# Designing a minibinder against the CapF C-terminal domain

The target is a Chitinophagaceae protein annotated as containing the C-terminal domain of the capsular polysaccharide assembling protein CapF. Its site spans several strands and neighbouring loops, which an 80-residue helical binder meets with its second and third helices and its tail.

Target sequence: MSHQITDKCPIEVSPLSLINQDERGSTFRIENDRTGGYILAYRKAGSSSGRHYHTGRSKNKDPEILYLLSGEAFIRWRQLDEKDVKEIKVTSPSKVTIPVNIWHELVPISDCSFWEMNSLEDVQRDSVRVEYGE

Starting binder: SAEENRRAYIELNAIIRRSEEAGRLSPRLRSIIRFYRQEVEDAASQADAERVAAKYFPAITRIVALVRAGRDGEDSDDLV

A model of the two together, with the target as the first chain:
């Protein structure tokens, strides 16, 4: 049996669990044990967010947890030692978990909103920007 | 209408194709276009293809706006 190095995506995308749906709409479960401040973001279709990775200097970036609340997007990602960028699609509502040392970029297909389970300070302290071609 | 949407997409695609041939599109914009084209090609019916077109319309419209402004190669809209 060969054991090959797999290109399996390290980013986990988990649809939120539906609690209830009726004529008023739907309710989904979010269970989060992180404390402190969060970031609520709105992003236009076709925009770019990220183009960076996190090292775990901030605990709330190991891993990064992001809830895509509305819209649809894809995440471009790669291992730091690889040049090829891969993509995964994300629909809302979903929990997205991004490990440390994974380069990533969020690209909305439609207007999106999301919560990051970290503060702005976490982003400022623990982001290594890597622009295209670097 | 469906016909009006189809015409709009033909025009939008022509604008995008010129930018692609010139090599100006940034990687994320090329990815959006590739996903859009792949999903349209994979659509099982005309209704599914129209749903895909509607899904991507906001992103395609943004790409065209960037191309018309000469900014389709820029990466400047993100700090988070």
């Amino acid at each position: 049996m060969s054991h090959q190095i797999t290109d399996k995506c390290p980013i986990e995308v988990s649809p939120l669990s539906l609690i209830n749906q009726d004529e008023r709409g739907s309710t989904f479960r979010i269970e989060n044990d992180r404390t402190g401040g969060y970031i609520l973001a709105y992003r236009k279709a076709g925009s770019s967010s990220g183009r960076h990775y996190h090292t775990g200097r901030s605990k709330n970036k190991d891993p990064e947890i992001l809830y895509l609340l509305s819209g649809e997007a894809f995440i471009r990602w790669r291992q730091l030692d690889e040049k090829d960028v891969k993509e995964i699609k994300v629909t809302s509502p979903s929990k997205v978990t991004i490990p440390v040392n994974i380069w990533h970029e969020l690209v909305p297909i439609s207007d999106c909103s999301f919560w990051e389970m970290n503060s702005l300070e976490d982003v400022q302290r623990d982001s290594v920007r890597v622009e295209y071609g670097e | 209408s469906a016909e009006e949407n189809r015409r709009a997409y033909i025009e939008l695609n022509a604008i995008i194709r010129r930018s692609e041939e010139a090599g100006r599109l940034s990687p994320r914009l090329r990815s959006i276009i590739r996903f859009y084209r792949q999903e349209v090609e994979d659509a099982a019916s005309q209704a599914d293809a129209e749903r895909v077109a509607a899904k991507y319309f906001p992103a395609i419209t943004r790409i065209v706006a960037l191309v018309r402004a000469g900014r389709d190669g820029e990466d400047s809209d993100d700090l988070v």

All structures and binding outcomes here are computed, not measured. Each trial mutates the reference, the best binder so far.

## Trial 1: F35K

Does F35K strengthen the binder's hold on the target?

Prediction: No, binding gets much weaker. In helix 2, F35 rests against target F74, E87 and K89. With lysine, no reliable complex emerges, plausibly because a charged chain beside K89 cannot replace the ring.

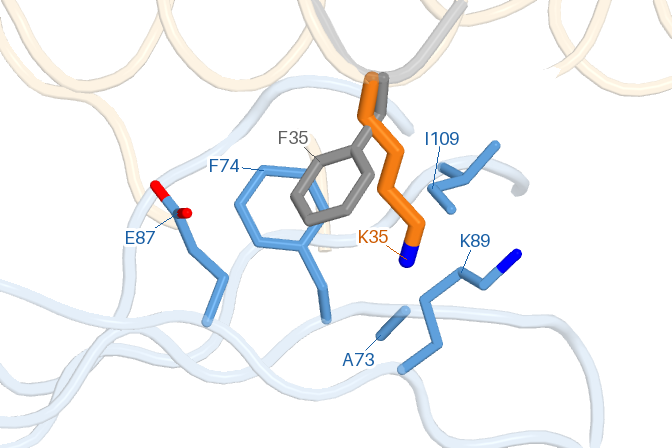
F35K overlaid on the earlier pose near target F74, E87 and K89, with the old side chain gray, the new orange and target residues blue. The close-ups each come from a single predicted structure, whose polar contacts are dashed; the text goes by what most predictions agree on, which may be fewer bonds.

## Trial 2: D42E and S76D

Do D42E and S76D make binding tighter, looser or the same?

Prediction: Much tighter, giving a new reference. Neither position, in helix 2 and the tail respectively, touches the target consistently before or after. The binder shifts, bringing its P27 against target E134 and its A59 against target A45. The contacts do not reveal which mutation helps.

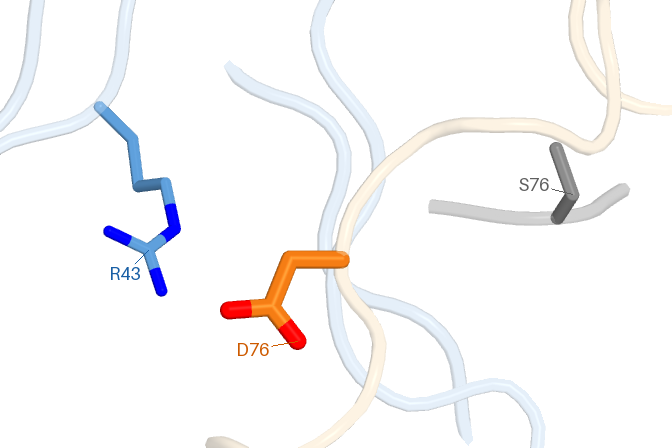
S76D near target R43, with the old binder overlaid on the new pose.

## Trial 3: P27S and E41A

What do P27S and E41A do to affinity?

Prediction: They leave it about unchanged. In helix 2, position 27 trades packing on target Y132 for a hydrogen bond to target R76, perhaps an even exchange. Position 41 stays clear of the interface.

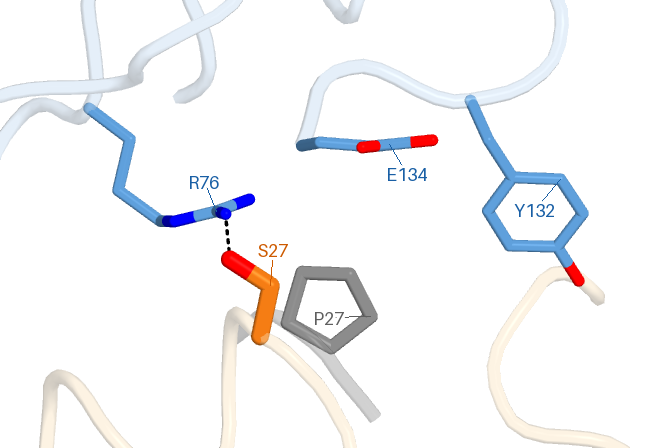
P27S with target R76, Y132 and E134.

## Trial 4: R62E

Would R62E give a stronger or weaker binder?

Prediction: Neither; it is comparable. R62, in helix 3, hydrogen-bonds to the backbone of target G46, whereas glutamate only grazes target A45. The arginine's contacts appear dispensable.

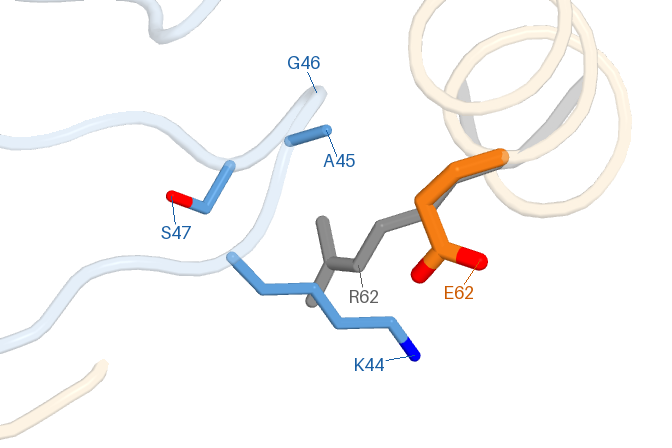
R62E beside target A45, G46 and S47.

## Trial 5: D78Q and V80W

Where does the D78Q, V80W variant rank for binding?

Prediction: Far below the reference. The terminal V80 nestles among target S49, L66, L106 and F114, its backbone hydrogen-bonded to H52, H54, H104 and E116. Tryptophan, probably too large, lies against target L120 and V123 instead, and the binder shifts. Position 78 makes only glancing contact either way.

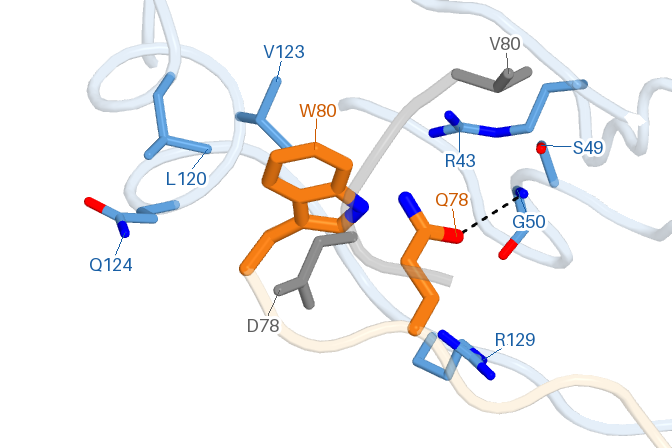
D78Q and V80W near target S49, L120, V123 and R129, with the old binder overlaid on the new pose.

## Trial 6: D77S and V80I

Do D77S and V80I strengthen binding?

Prediction: No, it weakens greatly. Isoleucine loses valine's close packing and backbone hydrogen bonds, while position 77 only brushes the target with either residue. The loosened tail is a likely cause, though the mutations are not separated.

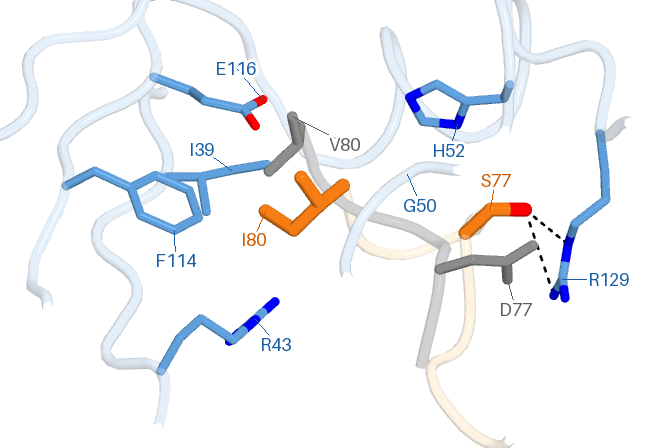
D77S and V80I near target G50, F114, E116 and R129.

## Trial 7: I15T and R62N

What is the verdict on I15T with R62N: tighter, looser or the same?

Prediction: About the same. Position 15, in helix 1, has no lasting target contact. N62 hydrogen-bonds to the backbone of target A45 instead of G46, again suggesting a tolerant position.

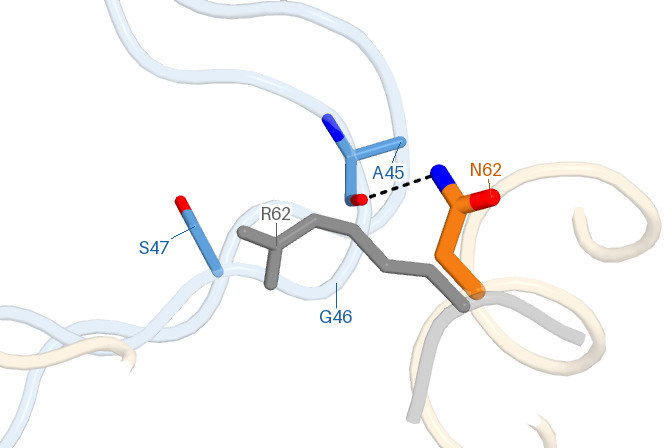
R62N beside target A45, G46 and S47.

## Trial 8: A59G and D72E

How do A59G and D72E affect affinity?

Prediction: They raise it, and both join the reference. In helix 3, glycine gives up alanine's packing on target A45 and I109. In the tail, position 72 loses its hydrogen bond to target Y132. Meanwhile, binder R28 gains a salt bridge to target E105 and a hydrogen bond to Y132. The benefit may therefore be indirect, and cannot be assigned to either mutation.

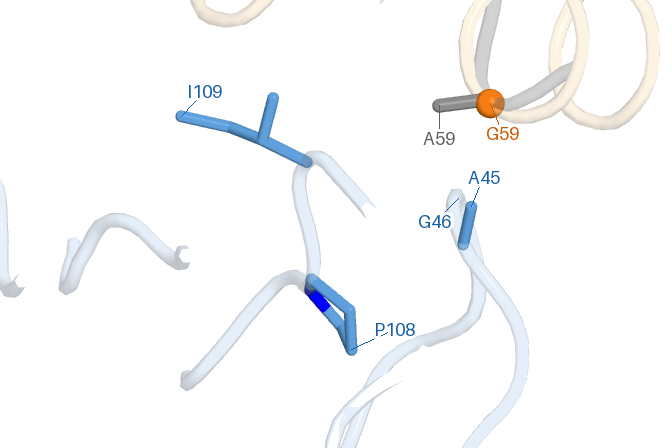
A59G near target A45, G46 and I109.

## Trial 9: R28W and R34N

Would R28W with R34N bind more strongly or more weakly?

Prediction: Far more weakly. Both sit in helix 2. Tryptophan packs broadly and hydrogen-bonds to target E105 and Y132, but lacks R28's salt bridge to E105 and bond to the G46 backbone. N34 loses the salt bridge to target E87. Packing seemingly cannot replace these charge pairs.

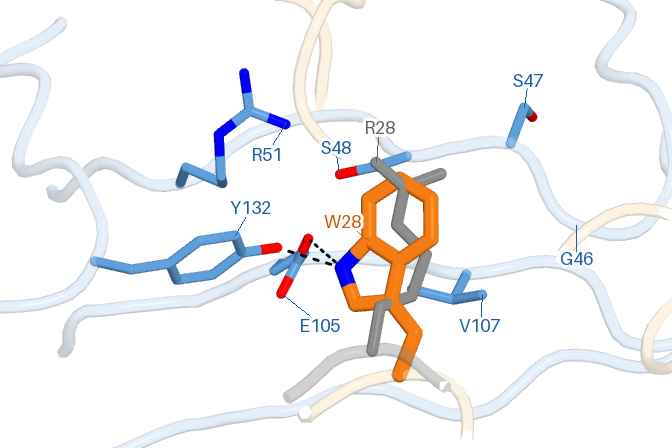
R28W among target G46, E105, V107 and Y132.

## Trial 10: R28M and D78N

How does R28M with D78N rank for binding?

Prediction: Far below the reference. Methionine keeps arginine's packing on target S48 and V107 but none of its polar bonds. At position 78, a salt bridge to target R129 becomes a hydrogen bond. Either loss could matter.

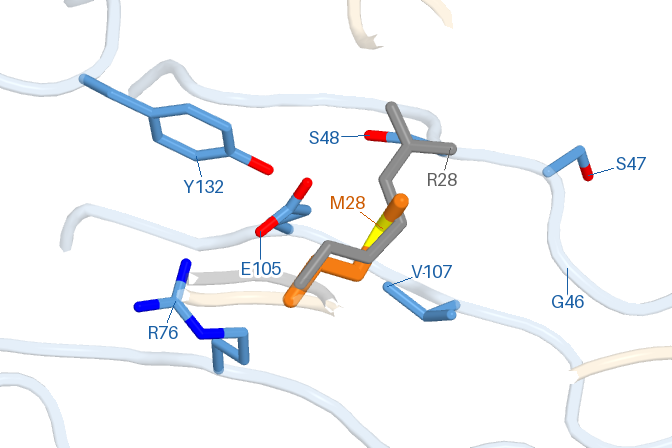
R28M near target S48, E105 and V107.

## Trial 11: E39M and K55Q

Do E39M and K55Q tighten the binder's grip?

Prediction: No, it loosens greatly. E39 in helix 2 pairs with target K89, and K55 in helix 3 with target E72. The neutral replacements break both salt bridges, and binder R28 also loses target E105. Complementary charges seem valuable here.

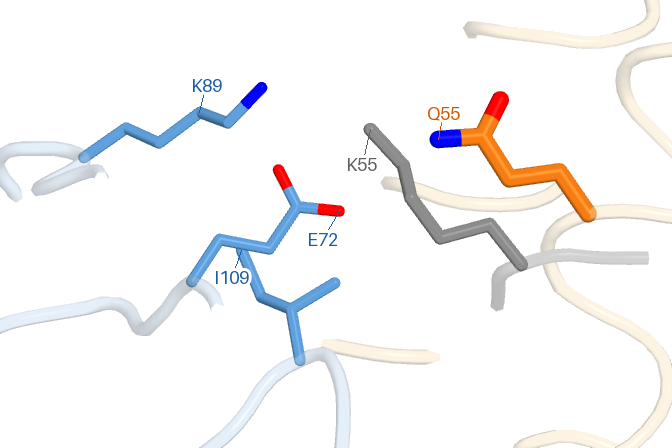
K55Q near target E72, K89 and I109.

## Trial 12: F35A and V80P

Is binding tighter, looser or the same with F35A and V80P?

Prediction: Much looser, with no dependable placement of the binder. Alanine removes the ring that meets target F74, and proline constrains the backbone that bonds to the target's histidines. Either might be responsible.

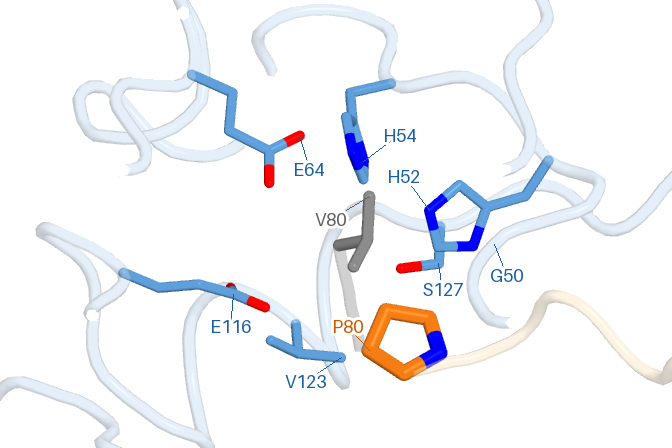
V80P overlaid on the earlier pose near target H52, H54 and E116.

## Trial 13: R28K and K55L

What happens to affinity with R28K and K55L?

Prediction: It falls. K28 keeps the positive charge and the bond to target G46, but no longer engages target E105 or Y132. L55 still packs on target E72 and I109, without the salt bridge. Arginine's reach may matter as well as its charge, though position 55 could explain the drop.

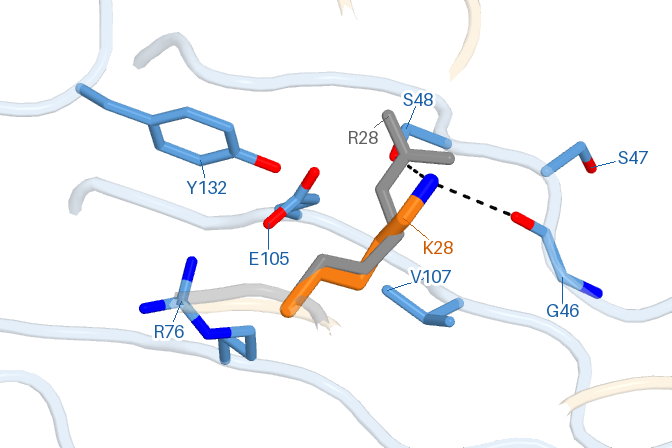
R28K near target G46, S48, E105 and Y132.

## Trial 14: F35M and Y56W

Would F35M with Y56W make a stronger or weaker binder?

Prediction: Much weaker, and the complex is too uncertain to read contacts from. Methionine replaces the flat ring against target F74, while tryptophan enlarges the helix 3 residue against target I109. Greasiness alone may not suffice at 35, but Y56W could also contribute.

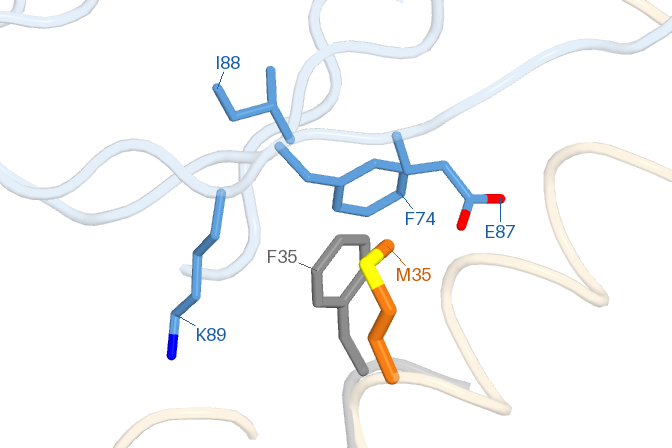
F35M overlaid on the earlier pose near target F74, E87 and K89.

## Trial 15: G59R

Where does G59R place the binder's affinity?

Prediction: Far below the reference, without a trustworthy binding arrangement. G59 skims target A45 and G46. Since alanine also fits here, arginine probably exceeds the available room.

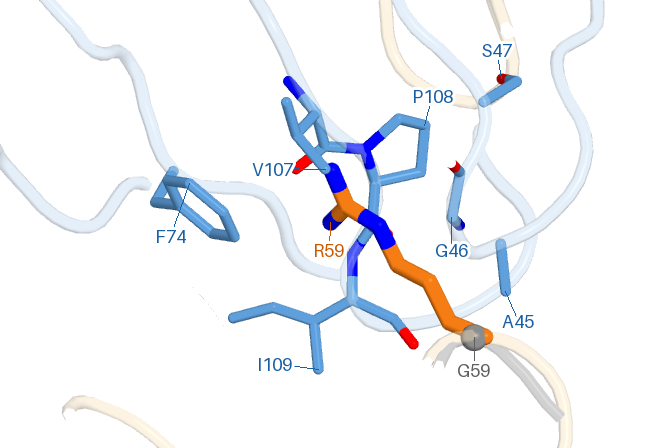
G59R overlaid on the earlier pose near target A45, G46 and I109.

## Trial 16: L79S

Does L79S strengthen the hold on the target?

Prediction: Yes, and it becomes the reference. Leucine packs on target I39 and bonds backbone to backbone with G50. Serine instead hydrogen-bonds to target R43 and touches F114. Binder D75 gains a salt bridge to target R129 as binder D78 loses one, and binder D77 bonds to target H52. A small polar residue apparently lets the tail settle better.

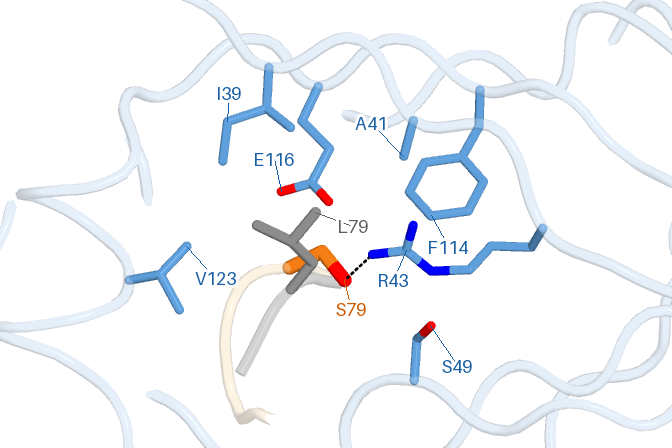
L79S near target I39, R43 and F114.

## Trial 17: D75H and V80I

Do D75H and V80I leave binding tighter, looser or the same?

Prediction: Looser. In the tail, histidine loses D75's salt bridges to target R51 and R129. Isoleucine stays in the pocket this time, but its backbone bonds to target K61 in place of H104. The lost charge, the added bulk or both may be responsible.

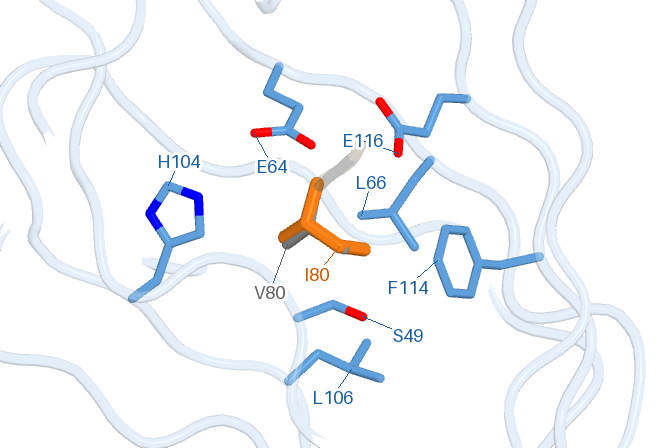
V80I among target H104, L106, F114 and E116.

## Trial 18: D75E

What does D75E do to affinity?

Prediction: It leaves it about unchanged, so the reference stays. Glutamate keeps the salt bridge to target R51 and the backbone bond to R129, losing the salt bridge to R129. Either acid appears adequate.

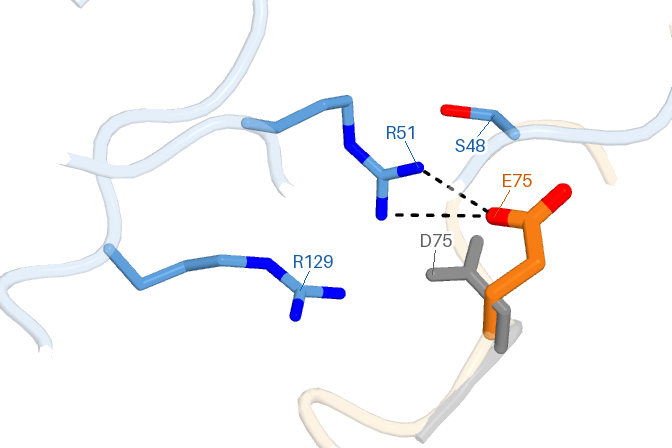
D75E near target R51 and R129.

## The final design

The best design comes from trial 16. It carries D42E, S76D, A59G, D72E and L79S, and is predicted to bind far better than the start, with a confidently modelled interface.

Final binder: SAEENRRAYIELNAIIRRSEEAGRLSPRLRSIIRFYRQEVEEAASQADAERVAAKYFPGITRIVALVRAGREGEDDDDSV

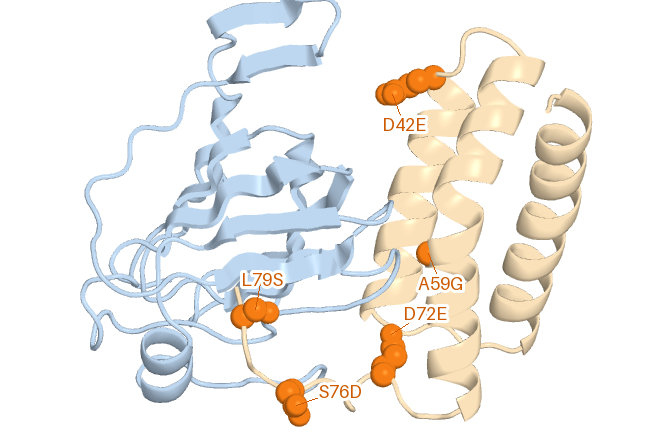
The final complex, with the target pale blue, the binder pale orange and side chains that differ from the start as orange spheres.

## What this target wants

On the binder's helices, the predictions favor phenylalanine at 35 against target F74, arginine at 28 reaching target E105 and Y132, and a small residue at 59. They also favor keeping the salt bridges from binder R34, E39 and K55 to target E87, K89 and E72, respectively. Binder positions 27 and 62 appear tolerant.

In the tail, they favor an acid at 75 near target R51 and R129, serine at 79 beside target R43, and a terminal valine against target L106 and F114, its backbone bonded to the nearby histidines and E116.

They argue against lysine at 35, bulk at 59 or 80, and neutralizing the helices' charge pairs. Only the preferences at 35, 59 and 79, and the tolerance at 62 and 75, draw on single mutations; the rest are inferred from pairs.